Scientist: How can a nanobody grip a surface where hydrophobic side chains lie among charges and exposed backbone groups? That is the problem at this largely helical site on an EthD domain-containing protein from Actinomycetes.

The target is: MAEAADHYLWLVQLDIPEELEAEFNHIYDTEHAPAIAKVPGVIEVQRYVLETPVAGMQKYATTYRVTSPDLPQTPAWIAASAKGQWKTKISPHVVNARLSMFRAMP

The starting nanobody is: ELQLVESGGGLVQAGGSLTVSCAASGRPLSSYTMGWSRQAPGKERELVAVIEASGSALYADTVKGRFTISRDNAKNTLYLQMNSLKPEDTAMYYCAAIFYRGGPDFYWGQGTQVTVSG

Predicted complex (target, then binder):
Amino acid sequence: MAEAADHYLWLVQLDIPEELEAEFNHIYDTEHAPAIAKVPGVIEVQRYVLETPVAGMQKYATTYRVTSPDLPQTPAWIAASAKGQWKTKISPHVVNARLSMFRAMP
Amino acid sequence: ELQLVESGGGLVQAGGSLTVSCAASGRPLSSYTMGWSRQAPGKERELVAVIEASGSALYADTVKGRFTISRDNAKNTLYLQMNSLKPEDTAMYYCAAIFYRGGPDFYWGQGTQVTVSG
Repeated sequence: MAEAADHYLWLVQLDIPEELEAEFNHIYDTEHAPAIAKVPGVIEVQRYVLETPVAGMQKYATTYRVTSPDLPQTPAWIAASAKGQWKTKISPHVVNARLSMFRAMP
Repeated sequence: ELQLVESGGGLVQAGGSLTVSCAASGRPLSSYTMGWSRQAPGKERELVAVIEASGSALYADTVKGRFTISRDNAKNTLYLQMNSLKPEDTAMYYCAAIFYRGGPDFYWGQGTQVTVSG
């Protein structure tokens, strides 16, 4: 039980083929991130793009500040993240995905 | 090819209990995050319980404390024990294998009907 640090960071890093990039960003911003942001326990969602290219690093990152380390595995999160155009147009083409859970340090 | 076949549905009185089962074949269910979804007439499908490959179980708020998801890897079978059933639990219950490719996606069974009277 993480009573003293009820704040976690779910970091999602991924790449997408260049030809899908515009659609990926649009769907992420207008559908995917908003749907996940509504899941109880999500405090904040912020998307990032890599500022300085580094070999082997993913171009896109999203941080989700969450109240529980289990939240991405809950039915509510899974359902929200599997909806709509993300599921049909984006998720099959995502590459180099890296998913990490961090606990906030005091 | 993964195949999922649900069974054990039926008519039960409000306040009663029922266990539904999902027999998996073609692939071991231990390789997947597994779940149960339900769909009532005129409503969207709702994922109510998830069990990870590790054995950790997580629930939707609507069923937490009443439903228990479990699996028997030796029998390649997933279970949902439903207690304290309410009329609003009436739905077709679907077994789901959850796999990830840029996000979660699902493979479904055909469903088993649970009807809660009273």

Colleague: It has to cover the greasy parts while leaving polar groups with partners. Every structure and every effect on binding here is computed from a model's assessment of the interface, not measured. Numbering runs sequentially along each chain, without an antibody scheme, and each round starts from the best design so far, the template.

Scientist: What do G102N and P104Y do together in the binder's CDR3?

Colleague: Predicted affinity decreases, so the template stays. G102 makes backbone hydrogen bonds to target W86 and S91, while P104 rests on target I78, S81 and A82. The model cannot place the variant reliably, and this round alone cannot separate the swaps.

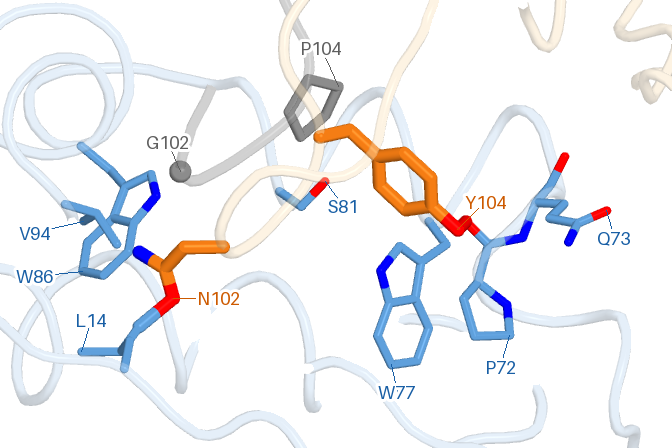
G102N and P104Y near target P72, W77 and W86, with old side chains gray, new ones orange and target residues blue. Each close-up shows one of several predicted models, with close polar atoms joined by dashes; the text follows the consensus of the predictions, so the two can differ.

Scientist: And P104Y alone?

Colleague: Predicted affinity increases greatly, giving a new template. Tyrosine keeps the contact with target I78 and hydrogen-bonds to the backbone of P72, which proline cannot do. Elsewhere, binder Y100 meets target L99, though binder E52 approaches the like-charged target D70 and binder R101 leaves target P92. The comparison points to G102N as the earlier liability.

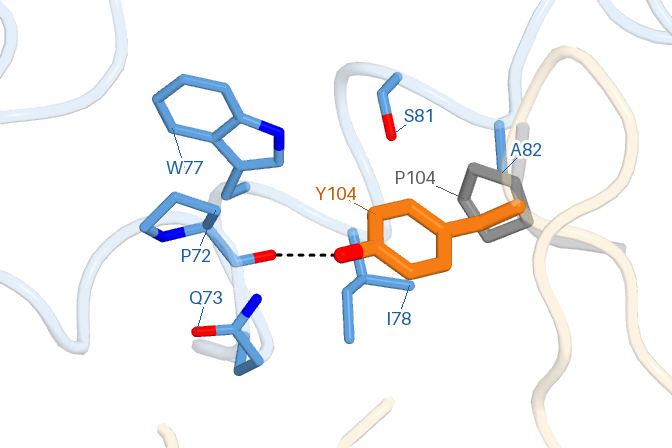
P104Y among target P72, I78, S81 and A82.

Scientist: What about Y59P in CDR2?

Colleague: It is expected to help, and it carries forward. Either residue only grazes target P75, but the neighbouring framework residue A60 now settles against P75. Proline restricts the backbone, so it may work by positioning its neighbour.

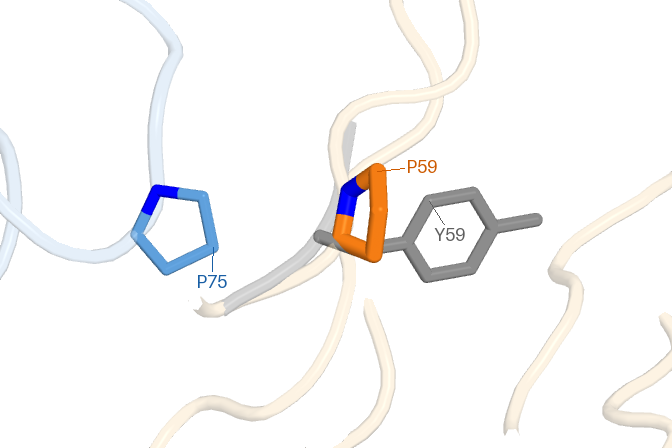
Y59P beside target P75.

Scientist: How does R101P fare in CDR3?

Colleague: That variant is much less likely to bind, by the model, and is dropped. R101 only brushes target S91, and the variant has no dependable placement. Proline may distort the loop by removing a backbone NH and limiting its angles.

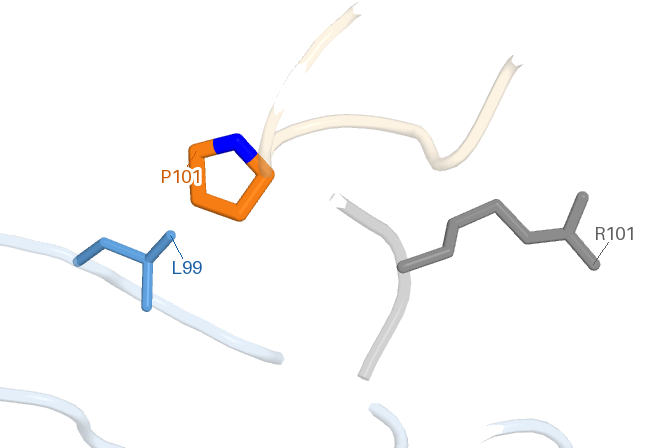
R101P laid onto the template's pose, near target L99.

Scientist: Take L58S in CDR2 with D105G in CDR3.

Colleague: The pair is computed to be strongly unfavorable. In the template, L58 lies against target D70, Q73 and T74, and D105 forms a salt bridge with target K87. The variant's pose is uncertain. Losing either the leucine's bulk or the aspartate's charge could be responsible.

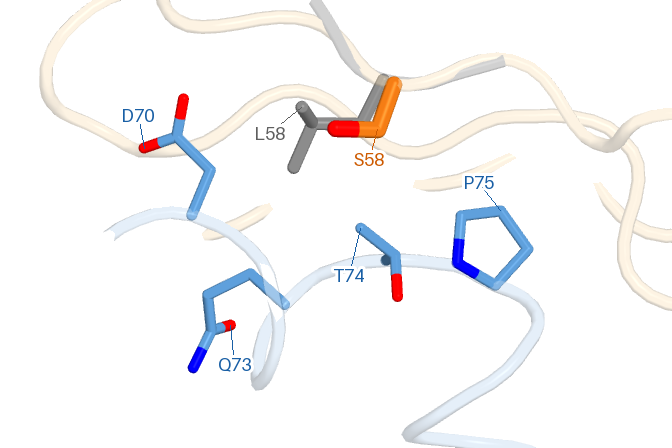
L58S laid onto the template's pose, beside target D70, Q73 and T74.

Scientist: What happens with G103N in CDR3?

Colleague: Predicted affinity decreases sharply, so glycine stays. G103 makes only glancing contact with target W86 and S91, and the model finds no convincing arrangement with asparagine. There may be little room for a side chain, or the loop may need glycine's unusual backbone freedom.

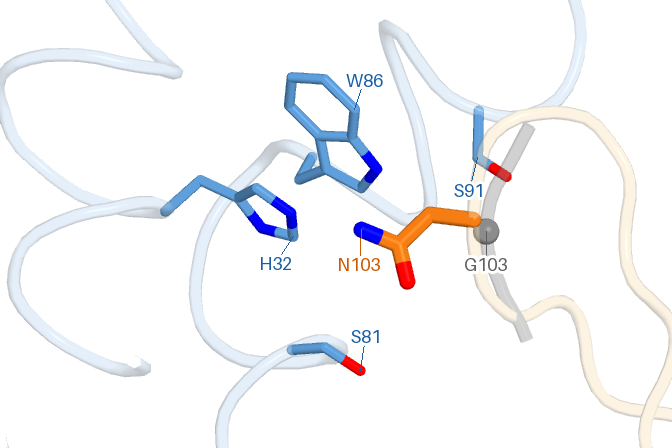
G103N near target H32, W86 and S91.

Scientist: And T33I in CDR1 with S56K in CDR2?

Colleague: The modelled interface improves, and both join the template. S56 hardly reaches target D70, whereas the longer, positive lysine lies against it and forms a salt bridge. Position 33 skims target Q73 before and after. The charge pair is the likelier explanation, though neither swap is tested alone.

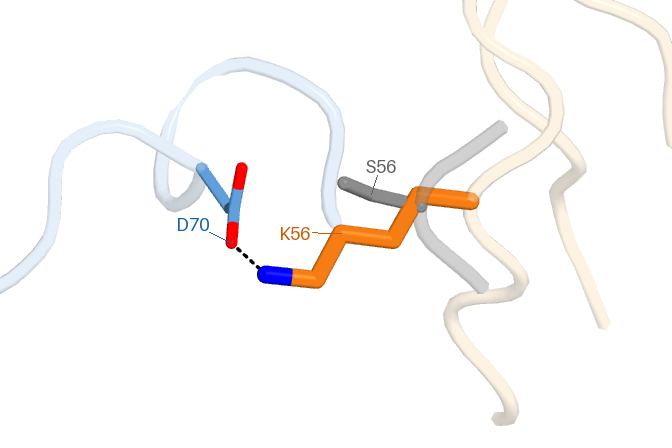
S56K beside target D70.

Scientist: What follows from E52T in CDR2 and Y100F in CDR3?

Colleague: Predicted affinity increases, and both are kept. Threonine preserves the contact with target Q73 while removing a negative charge near target D70. Phenylalanine covers target A97 and L99 as tyrosine does, so those contacts need no hydroxyl. Relief of repulsion is plausible, but the result belongs to the pair.

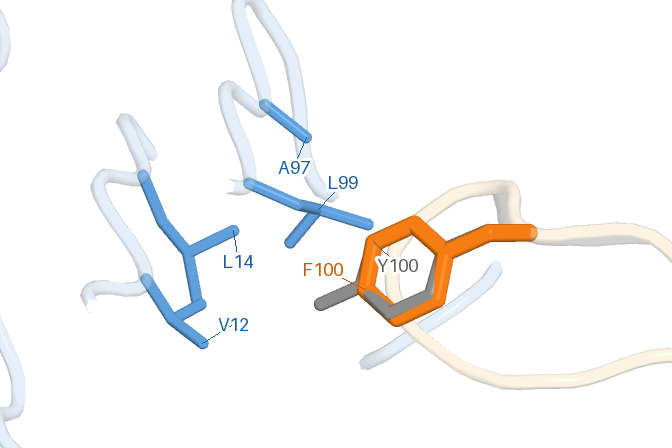
Y100F near target V12, L14, A97 and L99.

Scientist: How about V50W in CDR2 together with G103T?

Colleague: The modelled interface deteriorates badly. Tryptophan keeps valine's contact with target P75 and adds a hydrogen bond to the Q73 backbone, while T103 only grazes target S91. But the nanobody shifts: binder L47 leaves target I78, and binder L58 leaves target D70 and Q73. New contacts from binder T52 and A53 apparently do not compensate, and either swap could cause the shift.

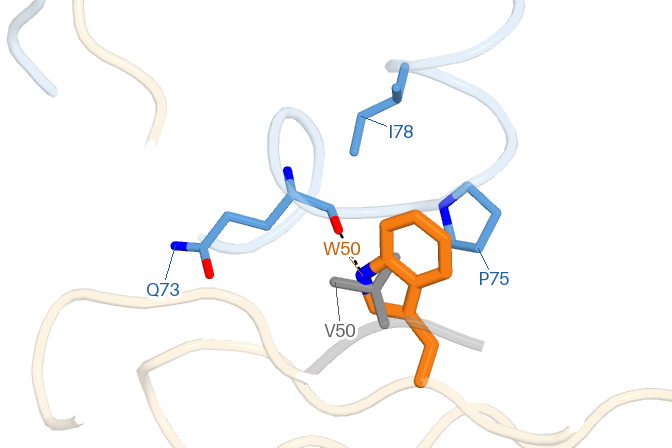
V50W beside target Q73, P75 and I78.

Scientist: What does I33N do in CDR1?

Colleague: Predicted affinity is essentially unchanged, and isoleucine stays. In this template I33 rests against target Q73, which asparagine scarcely reaches. That contact seems to contribute little.

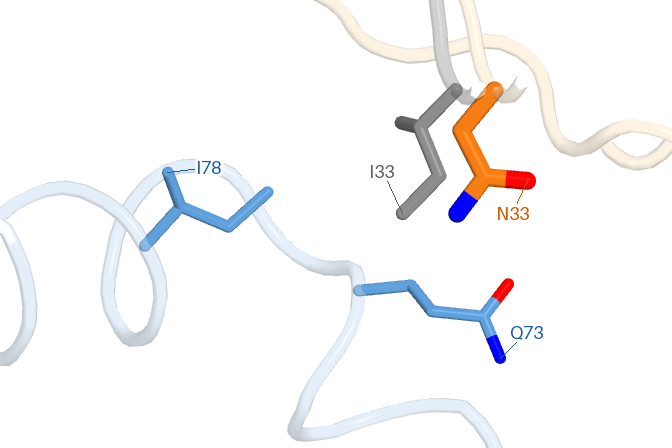
I33N near target Q73 and I78.

Scientist: And G102S in CDR3?

Colleague: It is expected to hurt severely. Serine gains contact with target V94, but the backbone hydrogen bond to target W86 disappears, and binder F100 loses target A97. Together with the asparagine result, this suggests that a side chain here disturbs how the loop sits.

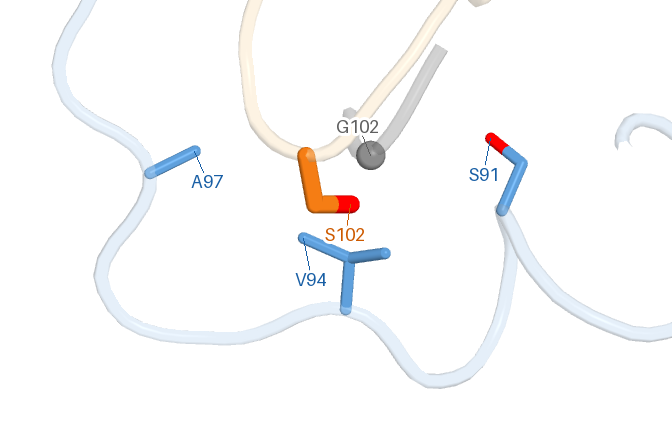
G102S among target S91, V94 and A97.

Scientist: What about I33Y combined with Y104F?

Colleague: By the model, that design is far less likely to bind. Y33 adds a hydrogen bond to target Q73. F104 still touches target I78 but lacks the hydroxyl that bonds to the P72 backbone, and binder F100 loses target A97. I suspect the missing hydroxyl, although the larger residue at 33 could also matter.

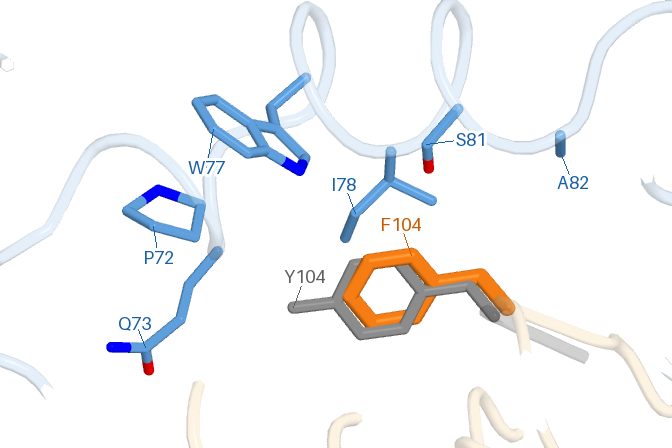
Y104F among target P72, W77 and I78.

Scientist: How does F106R in CDR3 compare?

Colleague: It is computed to be unfavorable. Phenylalanine covers target I78 and A82, while arginine makes only faint contact with them. Binder R101 gains a backbone hydrogen bond to target S91, but that seems a poor trade for an aromatic ring on a nonpolar patch.

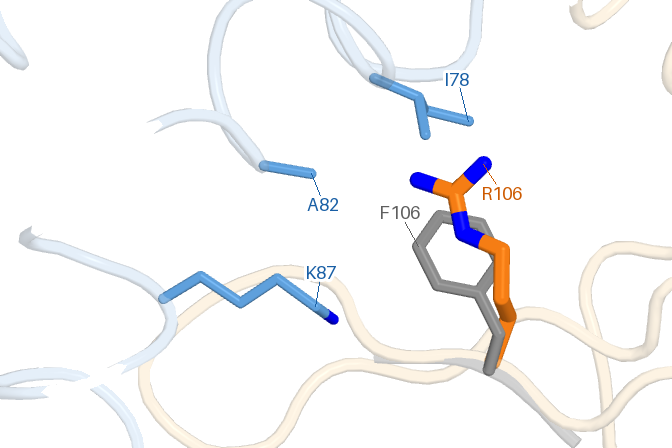
F106R near target I78, A82 and K87.

Scientist: And I98L, also in CDR3?

Colleague: Predicted affinity decreases, so isoleucine remains. Both isomers sit against target I78, and the contacts do not explain the difference. Isoleucine's branching close to the backbone may suit the local shape better.

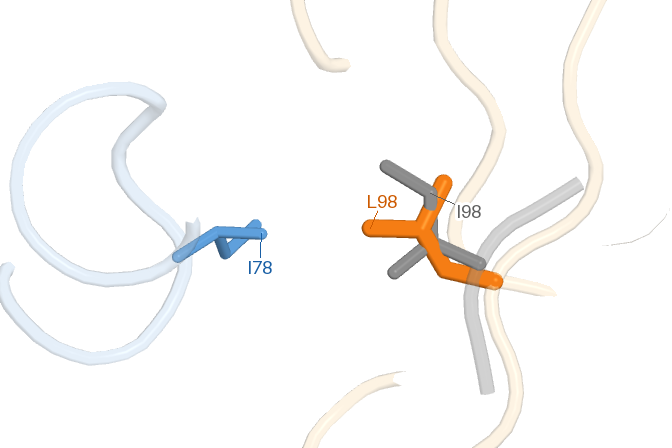
I98L beside target I78.

Scientist: What comes of L58F with G103A?

Colleague: Together they are expected to hurt a great deal. Phenylalanine keeps target D70 and T74 but trades Q73 for P75. Alanine presses on target S91, and binder G102 loses its hydrogen bond to target W86. Even a methyl group at 103 may displace the loop, though L58F could share the blame.

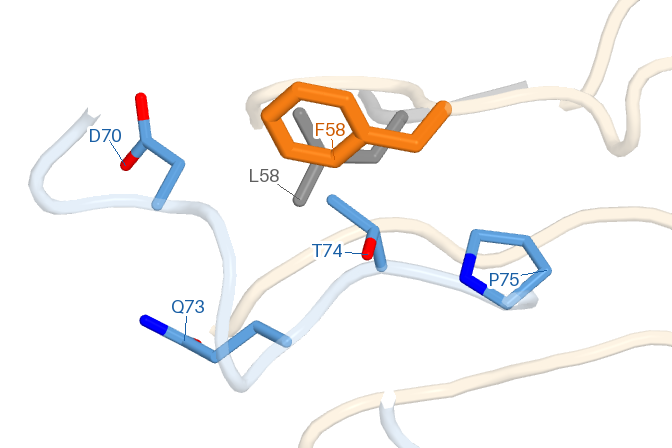
L58F among target D70, Q73, T74 and P75.

Scientist: Suppose CDR3 takes F100Y and Y104W.

Colleague: Predicted affinity holds about level, and the template stays. Either ring at 100 covers target A97 and L99. Tryptophan, like tyrosine, touches target I78 and hydrogen-bonds to the P72 backbone, while binder R101 gains a backbone bond to target S91. The indole NH can apparently stand in for the hydroxyl, although the two swaps might offset each other.

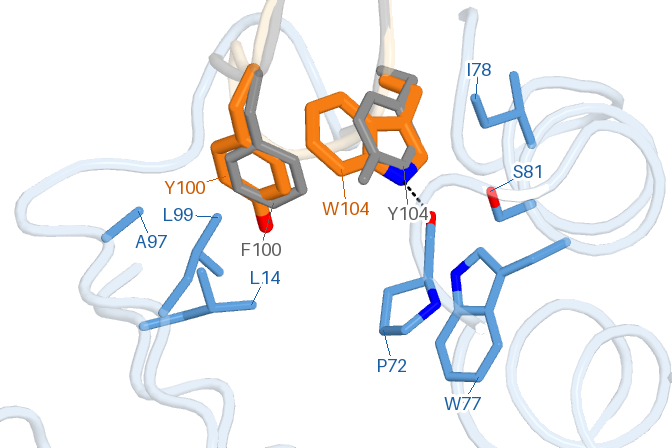
Y104W and F100Y with target P72, I78, A97 and L99.

Scientist: What does T52H do in CDR2?

Colleague: The modelled interface deteriorates. Histidine keeps threonine's contact with target Q73 and adds hydrogen bonds to its side chain and backbone, but binder F100 loses target A97. New hydrogen bonds must repay the cost of displacing water, and these may also tilt the binder away from contacts elsewhere.

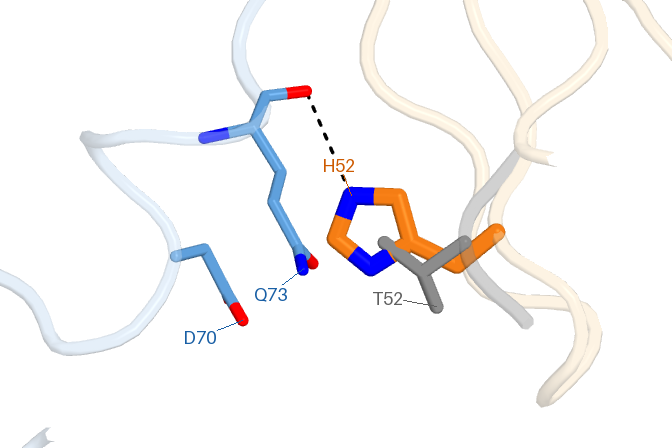
T52H beside target D70 and Q73.

Scientist: And T52Y with G103I?

Colleague: That combination is computed to be highly unfavorable. It replaces the small residues beside target Q73 and target W86 and S91 with bulky ones, and no trustworthy pose emerges. This fits the other results at 103, but does not isolate either swap.

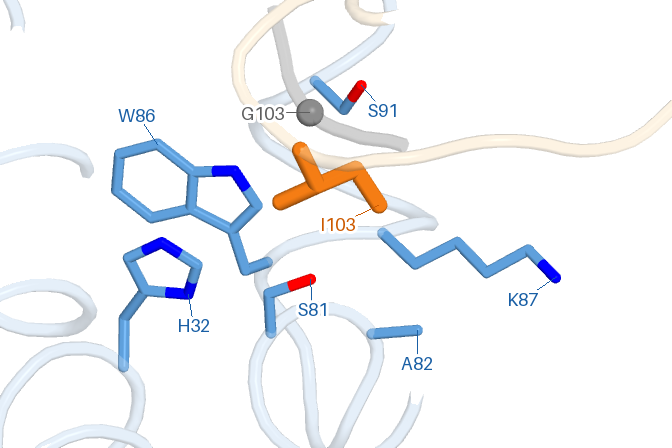
G103I near target S81, W86 and S91.

Scientist: Which design comes out best overall?

Colleague: The one carrying T33I, E52T, S56K, Y59P, Y100F and P104Y. Its predicted affinity is far above the start's, and its interface is modelled with confidence.

Its sequence is: ELQLVESGGGLVQAGGSLTVSCAASGRPLSSYIMGWSRQAPGKERELVAVITASGKALPADTVKGRFTISRDNAKNTLYLQMNSLKPEDTAMYYCAAIFFRGGYDFYWGQGTQVTVSG

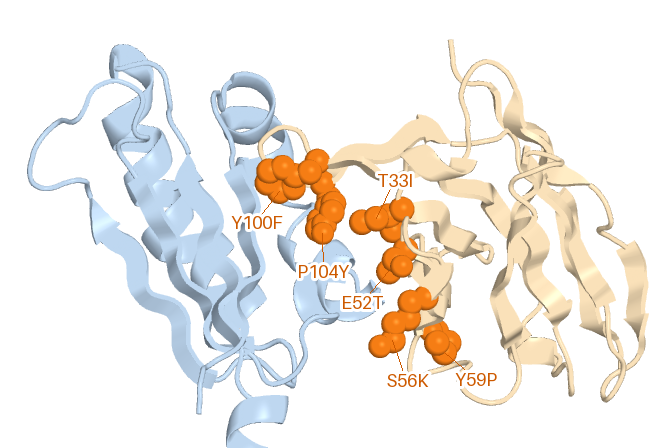
The whole final complex, with the target pale blue, the binder pale orange and side chains that differ from the start as orange spheres.

Scientist: So what does this target want from a binder?

Colleague: The predictions favor an aromatic hydrogen-bond donor at binder position 104, tyrosine or probably tryptophan, touching target I78 and reaching the P72 backbone. Around it they favor nonpolar cover: I98 and F106 at target I78, F106 also at A82, and an aromatic ring at 100 over target A97 and L99. Binder L47, V50 and A60 gather around target P75, apparently helped by proline at 59.

Near target D70, the favored designs have lysine at 56, leucine at 58 and a small, neutral threonine at 52. Position 33 accepts either isoleucine or asparagine.

The predictions argue for keeping glycine at 102 and 103 and avoiding proline at 101, arginine at 106 and leucine at 98. They also discourage adding bulk to reach target Q73, since every variant that gains a hydrogen bond there loses contacts elsewhere and has lower predicted affinity.